Variants of a minibinder against an RNA polymerase alpha subunit domain protein

The target is an RNA polymerase alpha subunit C-terminal domain-containing protein from Paenibacillus.

Target sequence: MKQNATLKFLFPVPKVFYPFPIHFLRIAAPEPSSKSISRILNSLQENNYMTIDDVVNTSPADLVKSRNFGEKGLIVLFILLKTISQKPELVLKTEILEQPLRGQVERLKRMPLVKNQLIELGIEI

Starting binder sequence: SRVEELLRRVMELAEEKGVPVNADAQEAIMEYRKHKAAGVPPSEAERERMERRLERLLEELAQ

Computed backbone of the complex, before any changes:
């Protein structure tokens, strides 16, 4: 039985965010300083999910096989992906990110291709 | 269960068509996953609501 649809079919995250580091998803968290968010994002990174591209091209079934990542982590990830899909303008709120992540995201936002794609989404940088 | 069967069919069809599910289906999938993570079955009303949403999605995807 194939239930291997990847997360991109569940959550249409704008492709402009695919090169962003996985920890960028903290910007979409319901709670600004959640330790559980940090743990979940660290678990994804420890399993070699380094970017949003890596995560959205994986299925829920494969994700829950990851070390230290299960159904509860998956729900949190779903919330983050849904939120960034619905509110891509959150990319403008980088002040909640700590260094060096904030700097990395700001550099990505200034790349001409990324900037143009954000403008196409109606996001002014 | 019927929710699980409907979810399986939705996921298979979305993959086949290369089309993301809609917001209503997202809500149903997330609601189901929350119950699975908690180990608590949904109420009868919750189950019926999830089934209706998934059935509508299947009809939309089948076109």
């Amino acid at each position: 039985m194939k239930q291997n649809a990847t997360l991109k079919f569940l959550f249409p995250v704008p492709k402009v965010f695919y090169p962003f580091p996985i920890h960028f998803l903290r910007i979409a968290a319901p709670e600004p300083s959640s330790k559980s968010i940090s743990r979940i994002l660290n678990s994804l990174q420890e399993n070699n999910y380094m970017t949003i591209d890596d995560v959205v091209n994986t299925s829920p079934a494969d994700l829950v096989k990851s070390r230290n990542f299960g159904e509860k982590g998956l729900i949190v990830l779903f919330i983050l992906l849904k939120t960034i899909s619905q509110k891509p303008e959150l990319v403008l709120k980088t002040e909640i990110l700590e260094q060096p992540l904030r700097g990395q995201v700001e550099r990505l936002k200034r790349m001409p291709l990324v900037k143009n794609q954000l403008i196409e989404l109606g996001i002014e940088i | 269960s019927r929710v699980e069967e409907l979810l399986r069919r939705v996921m298979e069809l979305a993959e086949e068509k290369g089309v993301p599910v809609n917001a209503d289906a997202q809500e149903a999938i997330m609601e189901y996953r929350k119950h699975k993570a908690a180990g608590v079955p949904p109420s009868e009303a919750e189950r019926e609501r999830m089934e209706r949403r998934l059935e509508r999605l299947l009809e939309e995807l089948a076109q």

All structures and changes in binding described here are computed predictions, not laboratory measurements.

The first step applies p.Pro20Phe to the starting binder, which serves as the initial baseline. Pro20 lies in a binder loop and rests against target Phe9 and Pro12. The modelled interface deteriorates, and proline stays. The variant cannot be placed on the target with confidence, so its contacts offer no explanation.

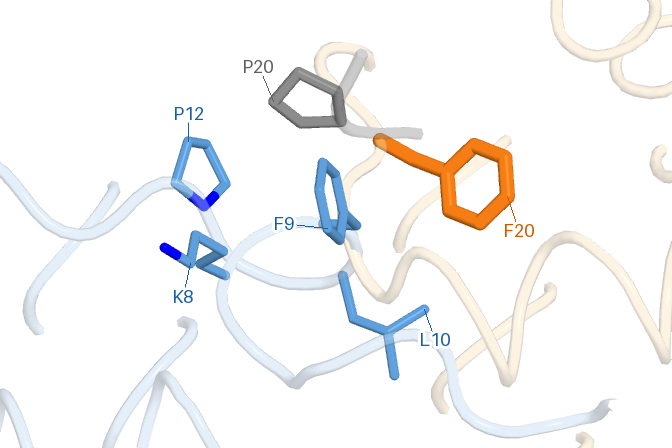
The edit p.Pro20Phe is overlaid on the baseline pose near target Phe9 and Pro12, with the old side chain gray, the new one orange and target residues blue. Only one of the repeated predictions is pictured each time, with dashes for its possible hydrogen bonds; the text goes by what most predictions agree on, which may be fewer bonds.

The second step, p.Arg8Phe, replaces an arginine in the binder's first helix that has no consistent contact with the target. The result is a predicted loss, and the edit is set aside. Again no reliable binding arrangement emerges, which leaves the cause open.

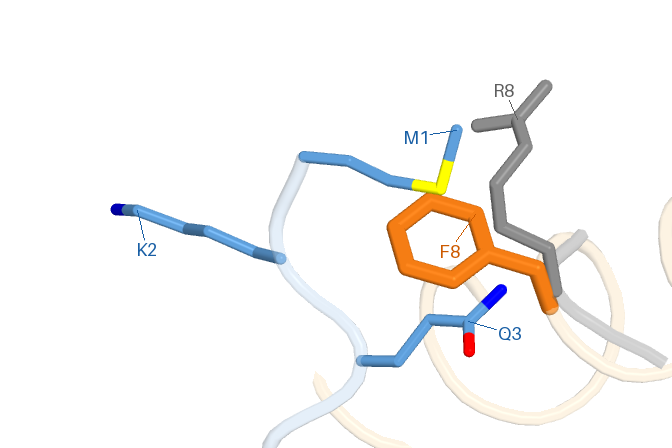
The edit p.Arg8Phe is superimposed on the baseline pose beside target Met1, Lys2 and Gln3.

In the binder's second helix, p.Arg33Tyr replaces a residue that forms a salt bridge with target Glu71 and lies against Leu74, Ile75 and Phe78. This variant is predicted to bind more tightly and becomes the baseline. Tyr33 gives up the salt bridge and settles against target Pro60, Leu74 and Phe78. These residues make a nonpolar patch, which probably suits an aromatic ring well enough to outweigh the lost charge pair.

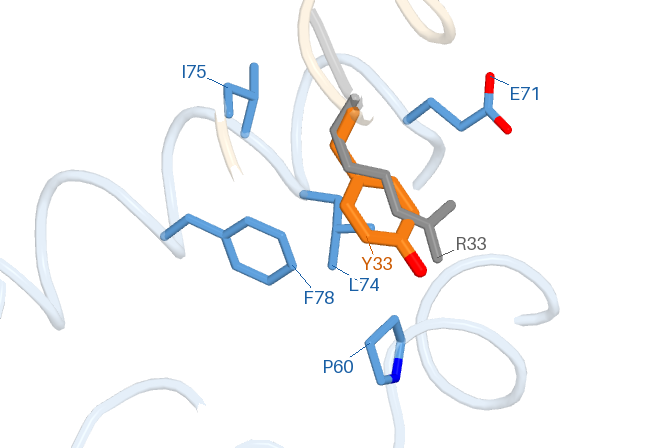
The edit p.Arg33Tyr is shown among target Pro60, Glu71, Leu74, Ile75 and Phe78.

Next comes p.Val21Trp in the binder loop, where valine touches target Leu10 and shares a backbone-to-backbone hydrogen bond with target Phe9. The variant is expected to be a weaker binder, so valine is retained. Trp21 contacts target Leu10, Phe11 and Pro12, and hydrogen-bonds to the backbone of Leu10 instead of Phe9. Binder Ile29 gains contacts, while binder Pro20 and Met30 lose target Pro12 and Ile79, respectively. The bulky indole seems to shift the fit at the expense of the original backbone pairing.

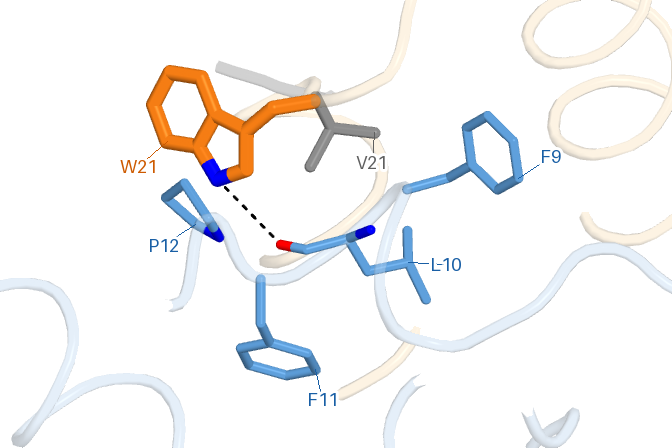
Target Phe9, Leu10, Phe11 and Pro12 appear around p.Val21Trp.

The edit p.Pro20Tyr returns to the loop proline that rests on target Phe9 and Pro12. It brings a large predicted gain and is carried forward. Tyr20 keeps both partners and also reaches target Phe11, while binder Met30 loses touch with target Lys82. A broad, flat ring plausibly covers these aromatic and proline side chains better than proline does. Phenylalanine gave a loss here earlier, but in a binder without Tyr33, so either the hydroxyl or the surrounding sequence could account for the difference.

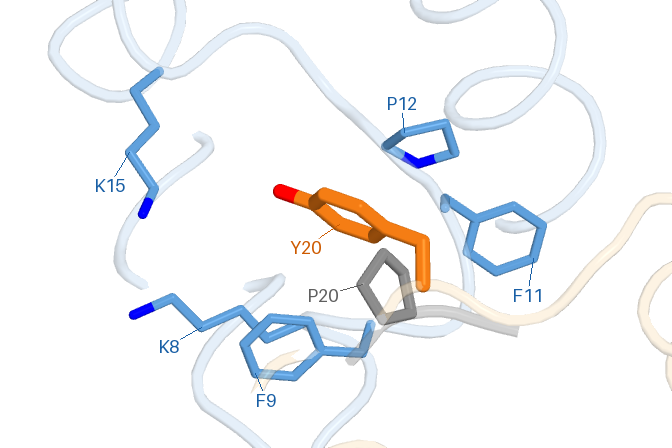
The edit p.Pro20Tyr is drawn with target Lys8, Phe9, Phe11, Pro12 and Lys15.

With p.Tyr20Phe, the ring lying against target Phe9, Phe11 and Pro12 loses its hydroxyl. Predicted binding is essentially unchanged, and tyrosine remains in the baseline. Phe20 touches the same target residues, which suggests that the ring does most of the work. The loss in the first step therefore seems to reflect the binder in which phenylalanine was tried.

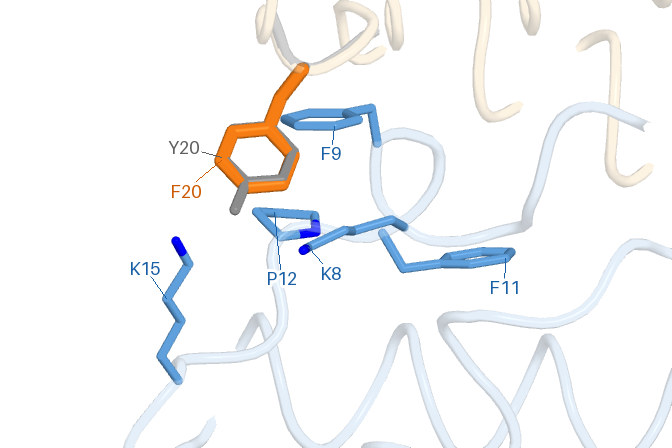
The edit p.Tyr20Phe appears beside target Lys8, Phe9, Phe11, Pro12 and Lys15.

The following step, p.Tyr20Arg, puts a flexible, positively charged side chain in place of that same ring on target Phe9, Phe11 and Pro12. The modelled interface deteriorates sharply, and the edit is dropped. There is no dependable pose from which to read new contacts. A charged group may be poorly accommodated on this nonpolar patch, particularly with target Lys8 and Lys15 nearby.

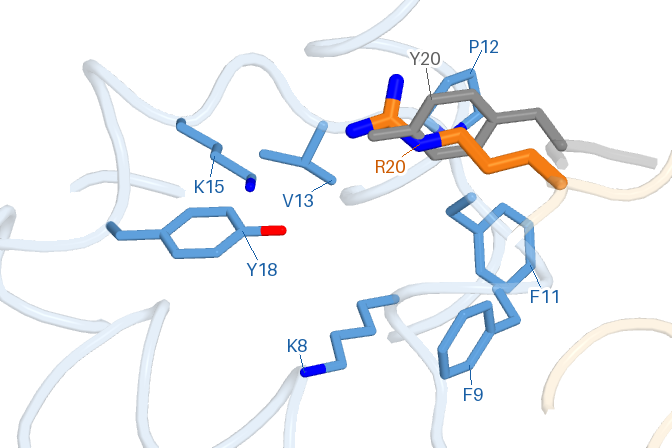
The view of p.Tyr20Arg includes target Lys8, Phe9, Phe11, Pro12 and Lys15.

The edit p.Arg8Phe is now made in a baseline carrying Tyr20 and Tyr33, where Arg8 still has no regular partner on the target. The modelled interface improves, and Phe8 joins the baseline. Its ring lies against target Met1 and Gln3; elsewhere, binder Met30 regains target Lys82 and binder Met11 leaves target Leu10. Since the identical edit gave a loss in the starting binder, this contact with the target's N-terminal segment may help only once the rest of the interface is well seated.

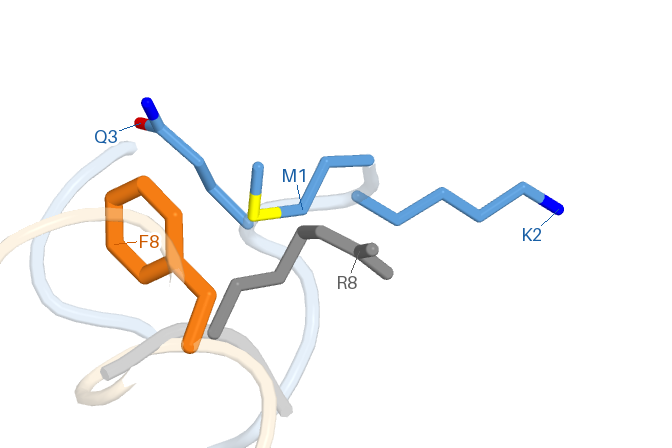
Target Met1, Lys2 and Gln3 are drawn next to p.Arg8Phe.

Further along the first helix, p.Glu15Phe replaces a glutamate that touches target Ala5, Thr6 and Phe9 and hydrogen-bonds to both the backbone and the side chain of Thr6. The variant is predicted to bind far more weakly, so glutamate stays. Phe15 keeps only the contact with target Phe9. Binder Met11 returns to target Leu10, and binder Gln26 parts from target Lys82. The likeliest cost is the loss of the hydrogen bonds, which a phenyl ring cannot supply and which may hold the target's loop against the helix.

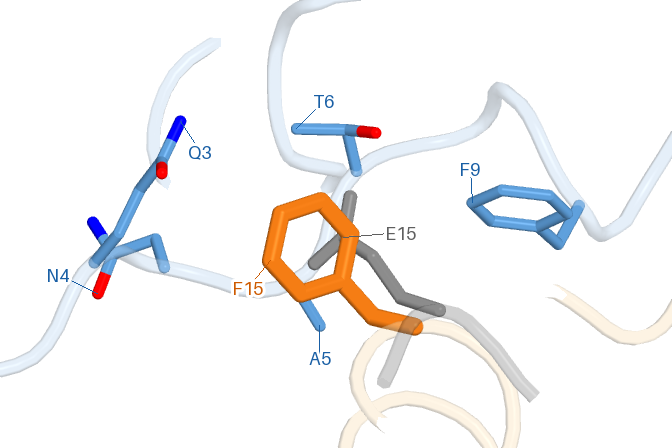
The edit p.Glu15Phe is shown with target Gln3, Asn4, Ala5, Thr6 and Phe9.

The edit p.Phe8Gln exchanges the ring on target Met1 and Gln3 for a polar amide. A predicted loss follows, and the baseline keeps Phe8. Gln8 finds no lasting contact, and binder Glu15 loses its hydrogen bond to the side chain of target Thr6, although binder Met11 picks up target Leu10. In this setting, a ring at binder position 8 may help to steady the target's N-terminal segment.

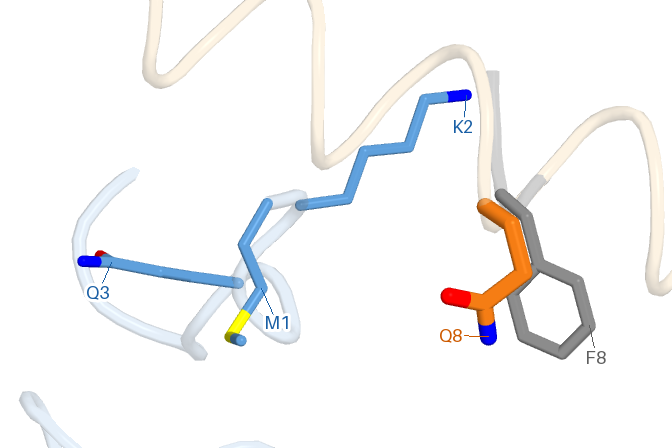
The edit p.Phe8Gln appears with target Met1, Lys2 and Gln3.

Back in the binder loop, p.Tyr20Met substitutes a flexible, nonpolar chain for the tyrosine covering target Phe9, Phe11 and Pro12. This variant is expected to be a much weaker binder and is not kept. Met20 touches the same target residues, while target Leu10 loses binder Ile29 and gains binder Met11. The partners of position 20 thus do not explain the loss. Given that phenylalanine can stand in for tyrosine, the patch probably favors a rigid aromatic face over hydrophobicity alone.

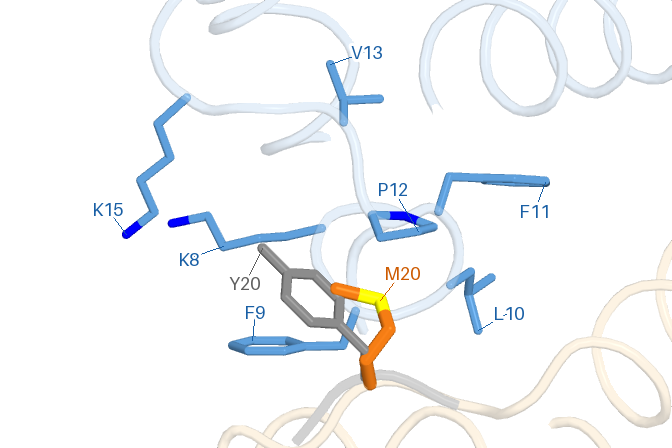
The view of p.Tyr20Met includes target Phe9, Leu10, Phe11 and Pro12.

At the neighboring loop position, p.Val19Thr alters a valine that only grazes target Phe9. The modelled interface deteriorates, and valine is retained. Thr19 makes the same marginal contact, while binder Met30 loses target Phe11 and binder Met11 gains target Leu10. Threonine resembles valine in shape but has a hydroxyl in place of a methyl group, so the added polarity may disturb the way the loop sits against the rest of the binder.

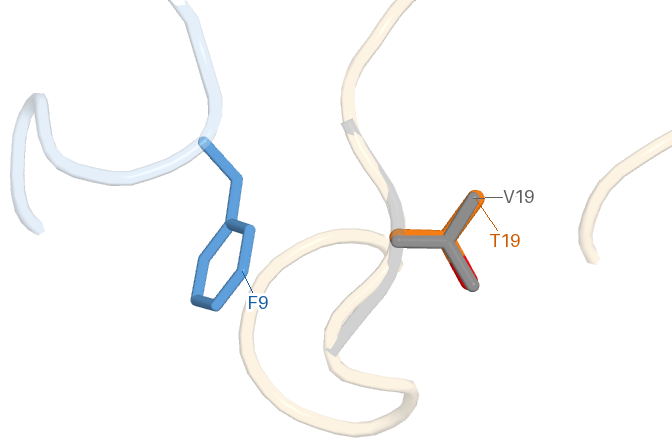
The edit p.Val19Thr is drawn beside target Phe9.

The edit p.Leu7Val shortens a side chain in the first helix that makes no sustained contact with the target. The outcome is a predicted gain, and Val7 is carried forward. Valine has no steady target partner either. Binder Met11 moves from target Ala5 to Leu10, and binder Tyr20 loses target Phe11. An indirect adjustment of the binder's packing is plausible, but the contacts do not settle the matter, since Met11 also reaches Leu10 in several variants with predicted losses.

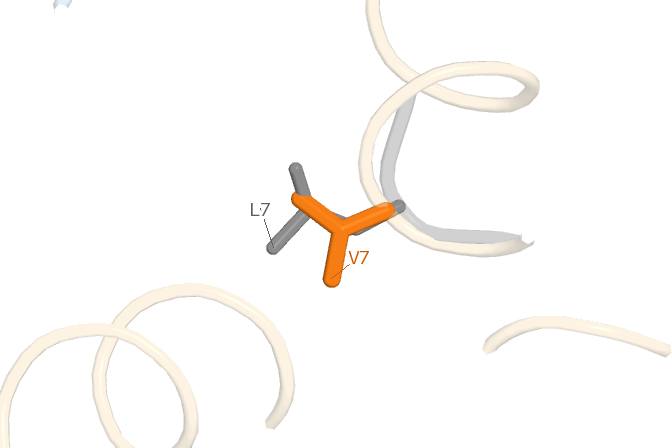
The edit p.Leu7Val is shown with no target residue near enough to be drawn.

With p.Phe8His, a smaller and more polar ring replaces the one resting on target Met1 and Gln3. The modelled interface holds about level, and phenylalanine stays. His8 touches only target Gln3. Set beside the loss with glutamine, this suggests that a flat ring matters more here than strong hydrophobicity.

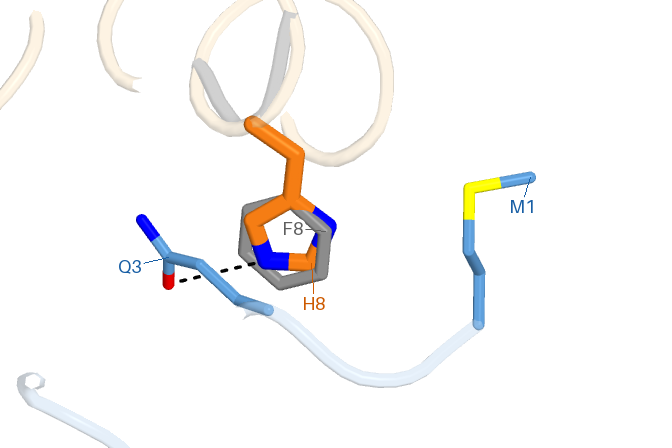
Target Met1 and Gln3 appear alongside p.Phe8His.

The edit p.Val19Leu enlarges the loop residue that brushes target Phe9. There is no appreciable predicted gain or loss, so the baseline stands. Leu19 likewise makes only glancing contact. Together with the threonine variant, this points to a position that prefers a nonpolar side chain but allows some latitude in size.

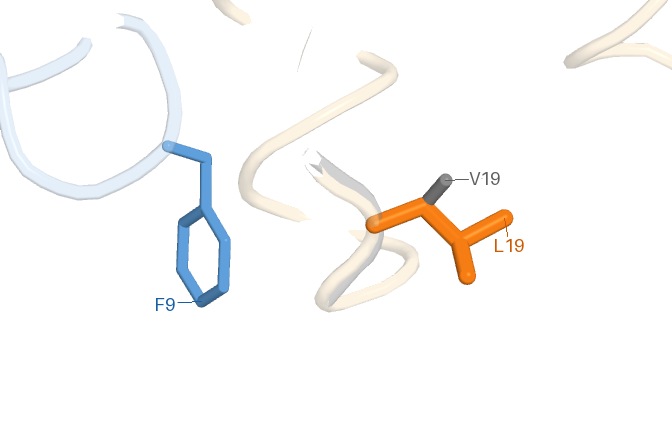
The edit p.Val19Leu is shown next to target Phe9.

The step p.Val21Ile adds a carbon to the loop residue that pairs with the backbone of target Phe9 and leans on Leu10. The variant is predicted to bind about as tightly as the baseline and is not adopted. Ile21 preserves both interactions and adds packing against target Phe9. Unlike tryptophan, a modestly larger branched side chain appears to fit without disturbing the backbone pairing.

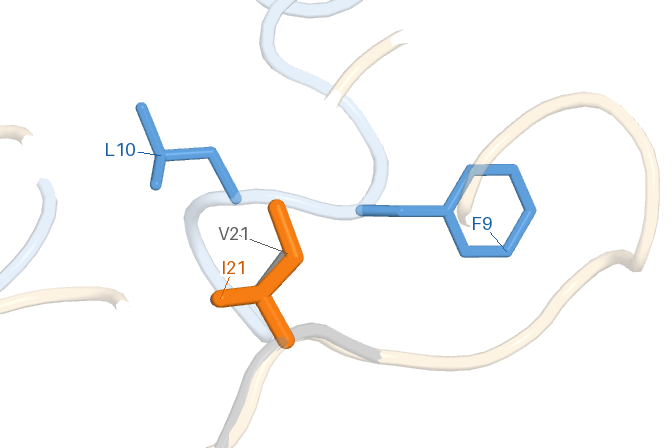
The edit p.Val21Ile is drawn with target Phe9 and Leu10.

In the second helix, p.Gln26Arg replaces a glutamine that hydrogen-bonds to the backbone of target Leu10 and touches Leu10, Phe11 and Lys82. Expected binding is much the same, and glutamine remains. Arg26 keeps the hydrogen bond and the contacts with target Leu10 and Phe11 but not Lys82, while binder Tyr20 regains target Phe11. Both side chains can donate a hydrogen bond to a backbone carbonyl, which may be why either serves.

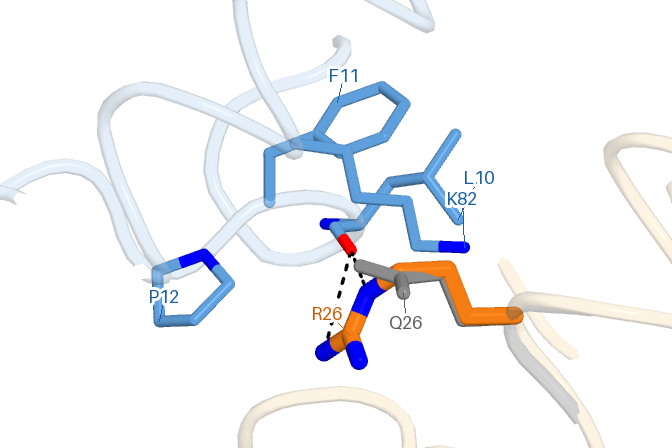
The edit p.Gln26Arg appears among target Leu10, Phe11, Pro12 and Lys82.

The edit p.Lys34Glu reverses the charge of a second-helix residue lying against target Ile75. The modelled interface neither improves nor deteriorates noticeably, and lysine is kept. Glu34 touches the same isoleucine, so the contact probably relies on the carbon stem of the side chain rather than its charged tip.

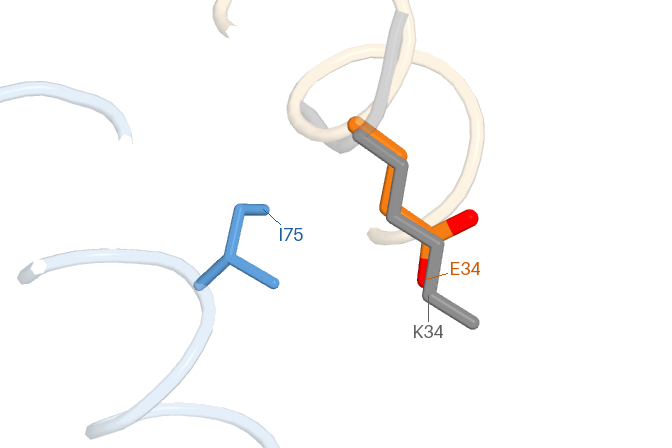
The edit p.Lys34Glu is shown beside target Ile75.

The best design of the series carries p.Leu7Val, p.Arg8Phe, p.Pro20Tyr and p.Arg33Tyr. It is predicted to bind far more tightly than the starting binder, and its interface is modelled with confidence.

Final binder sequence: SRVEELVFRVMELAEEKGVYVNADAQEAIMEYYKHKAAGVPPSEAERERMERRLERLLEELAQ

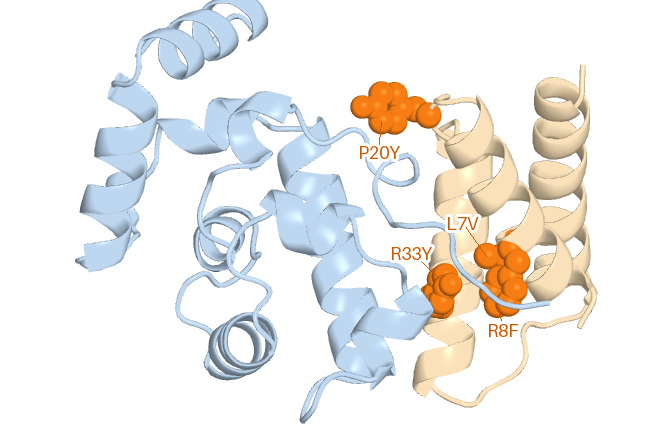
The whole final complex is shown with the target pale blue, the binder pale orange and the side chains that differ from the start as orange spheres.

The predictions favor a binder that engages both the target's N-terminal loop and its adjoining helical face. On the loop, they favor tyrosine or phenylalanine at binder position 20, over target Phe9 and Pro12, and phenylalanine or histidine at binder position 8, beside target Gln3. These preferences depend on context, since phenylalanine at either position gives a predicted loss in the starting binder. Hydrogen bonds accompany the rings: binder Glu15 holds target Thr6, valine or isoleucine at binder position 21 pairs with the backbone of target Phe9, and glutamine or arginine at binder position 26 bonds to the backbone of target Leu10.

On the helical face, the predictions favor tyrosine over arginine at binder position 33, against target Pro60, Leu74 and Phe78; in the final model it also hydrogen-bonds to target Gln3. Binder Met30 spans target Phe11 and the helical face, and binder Lys36 forms a salt bridge with target Glu71, although neither position is varied here. Either charge is tolerated at binder position 34, and valine is preferred to leucine at position 7, away from direct contact. The choices to avoid in the binder, according to the predictions, are arginine or methionine at position 20, a side chain as bulky as tryptophan at 21, polar threonine at 19, glutamine in place of the ring at 8, and a nonpolar ring in place of the hydrogen-bonding glutamate at 15.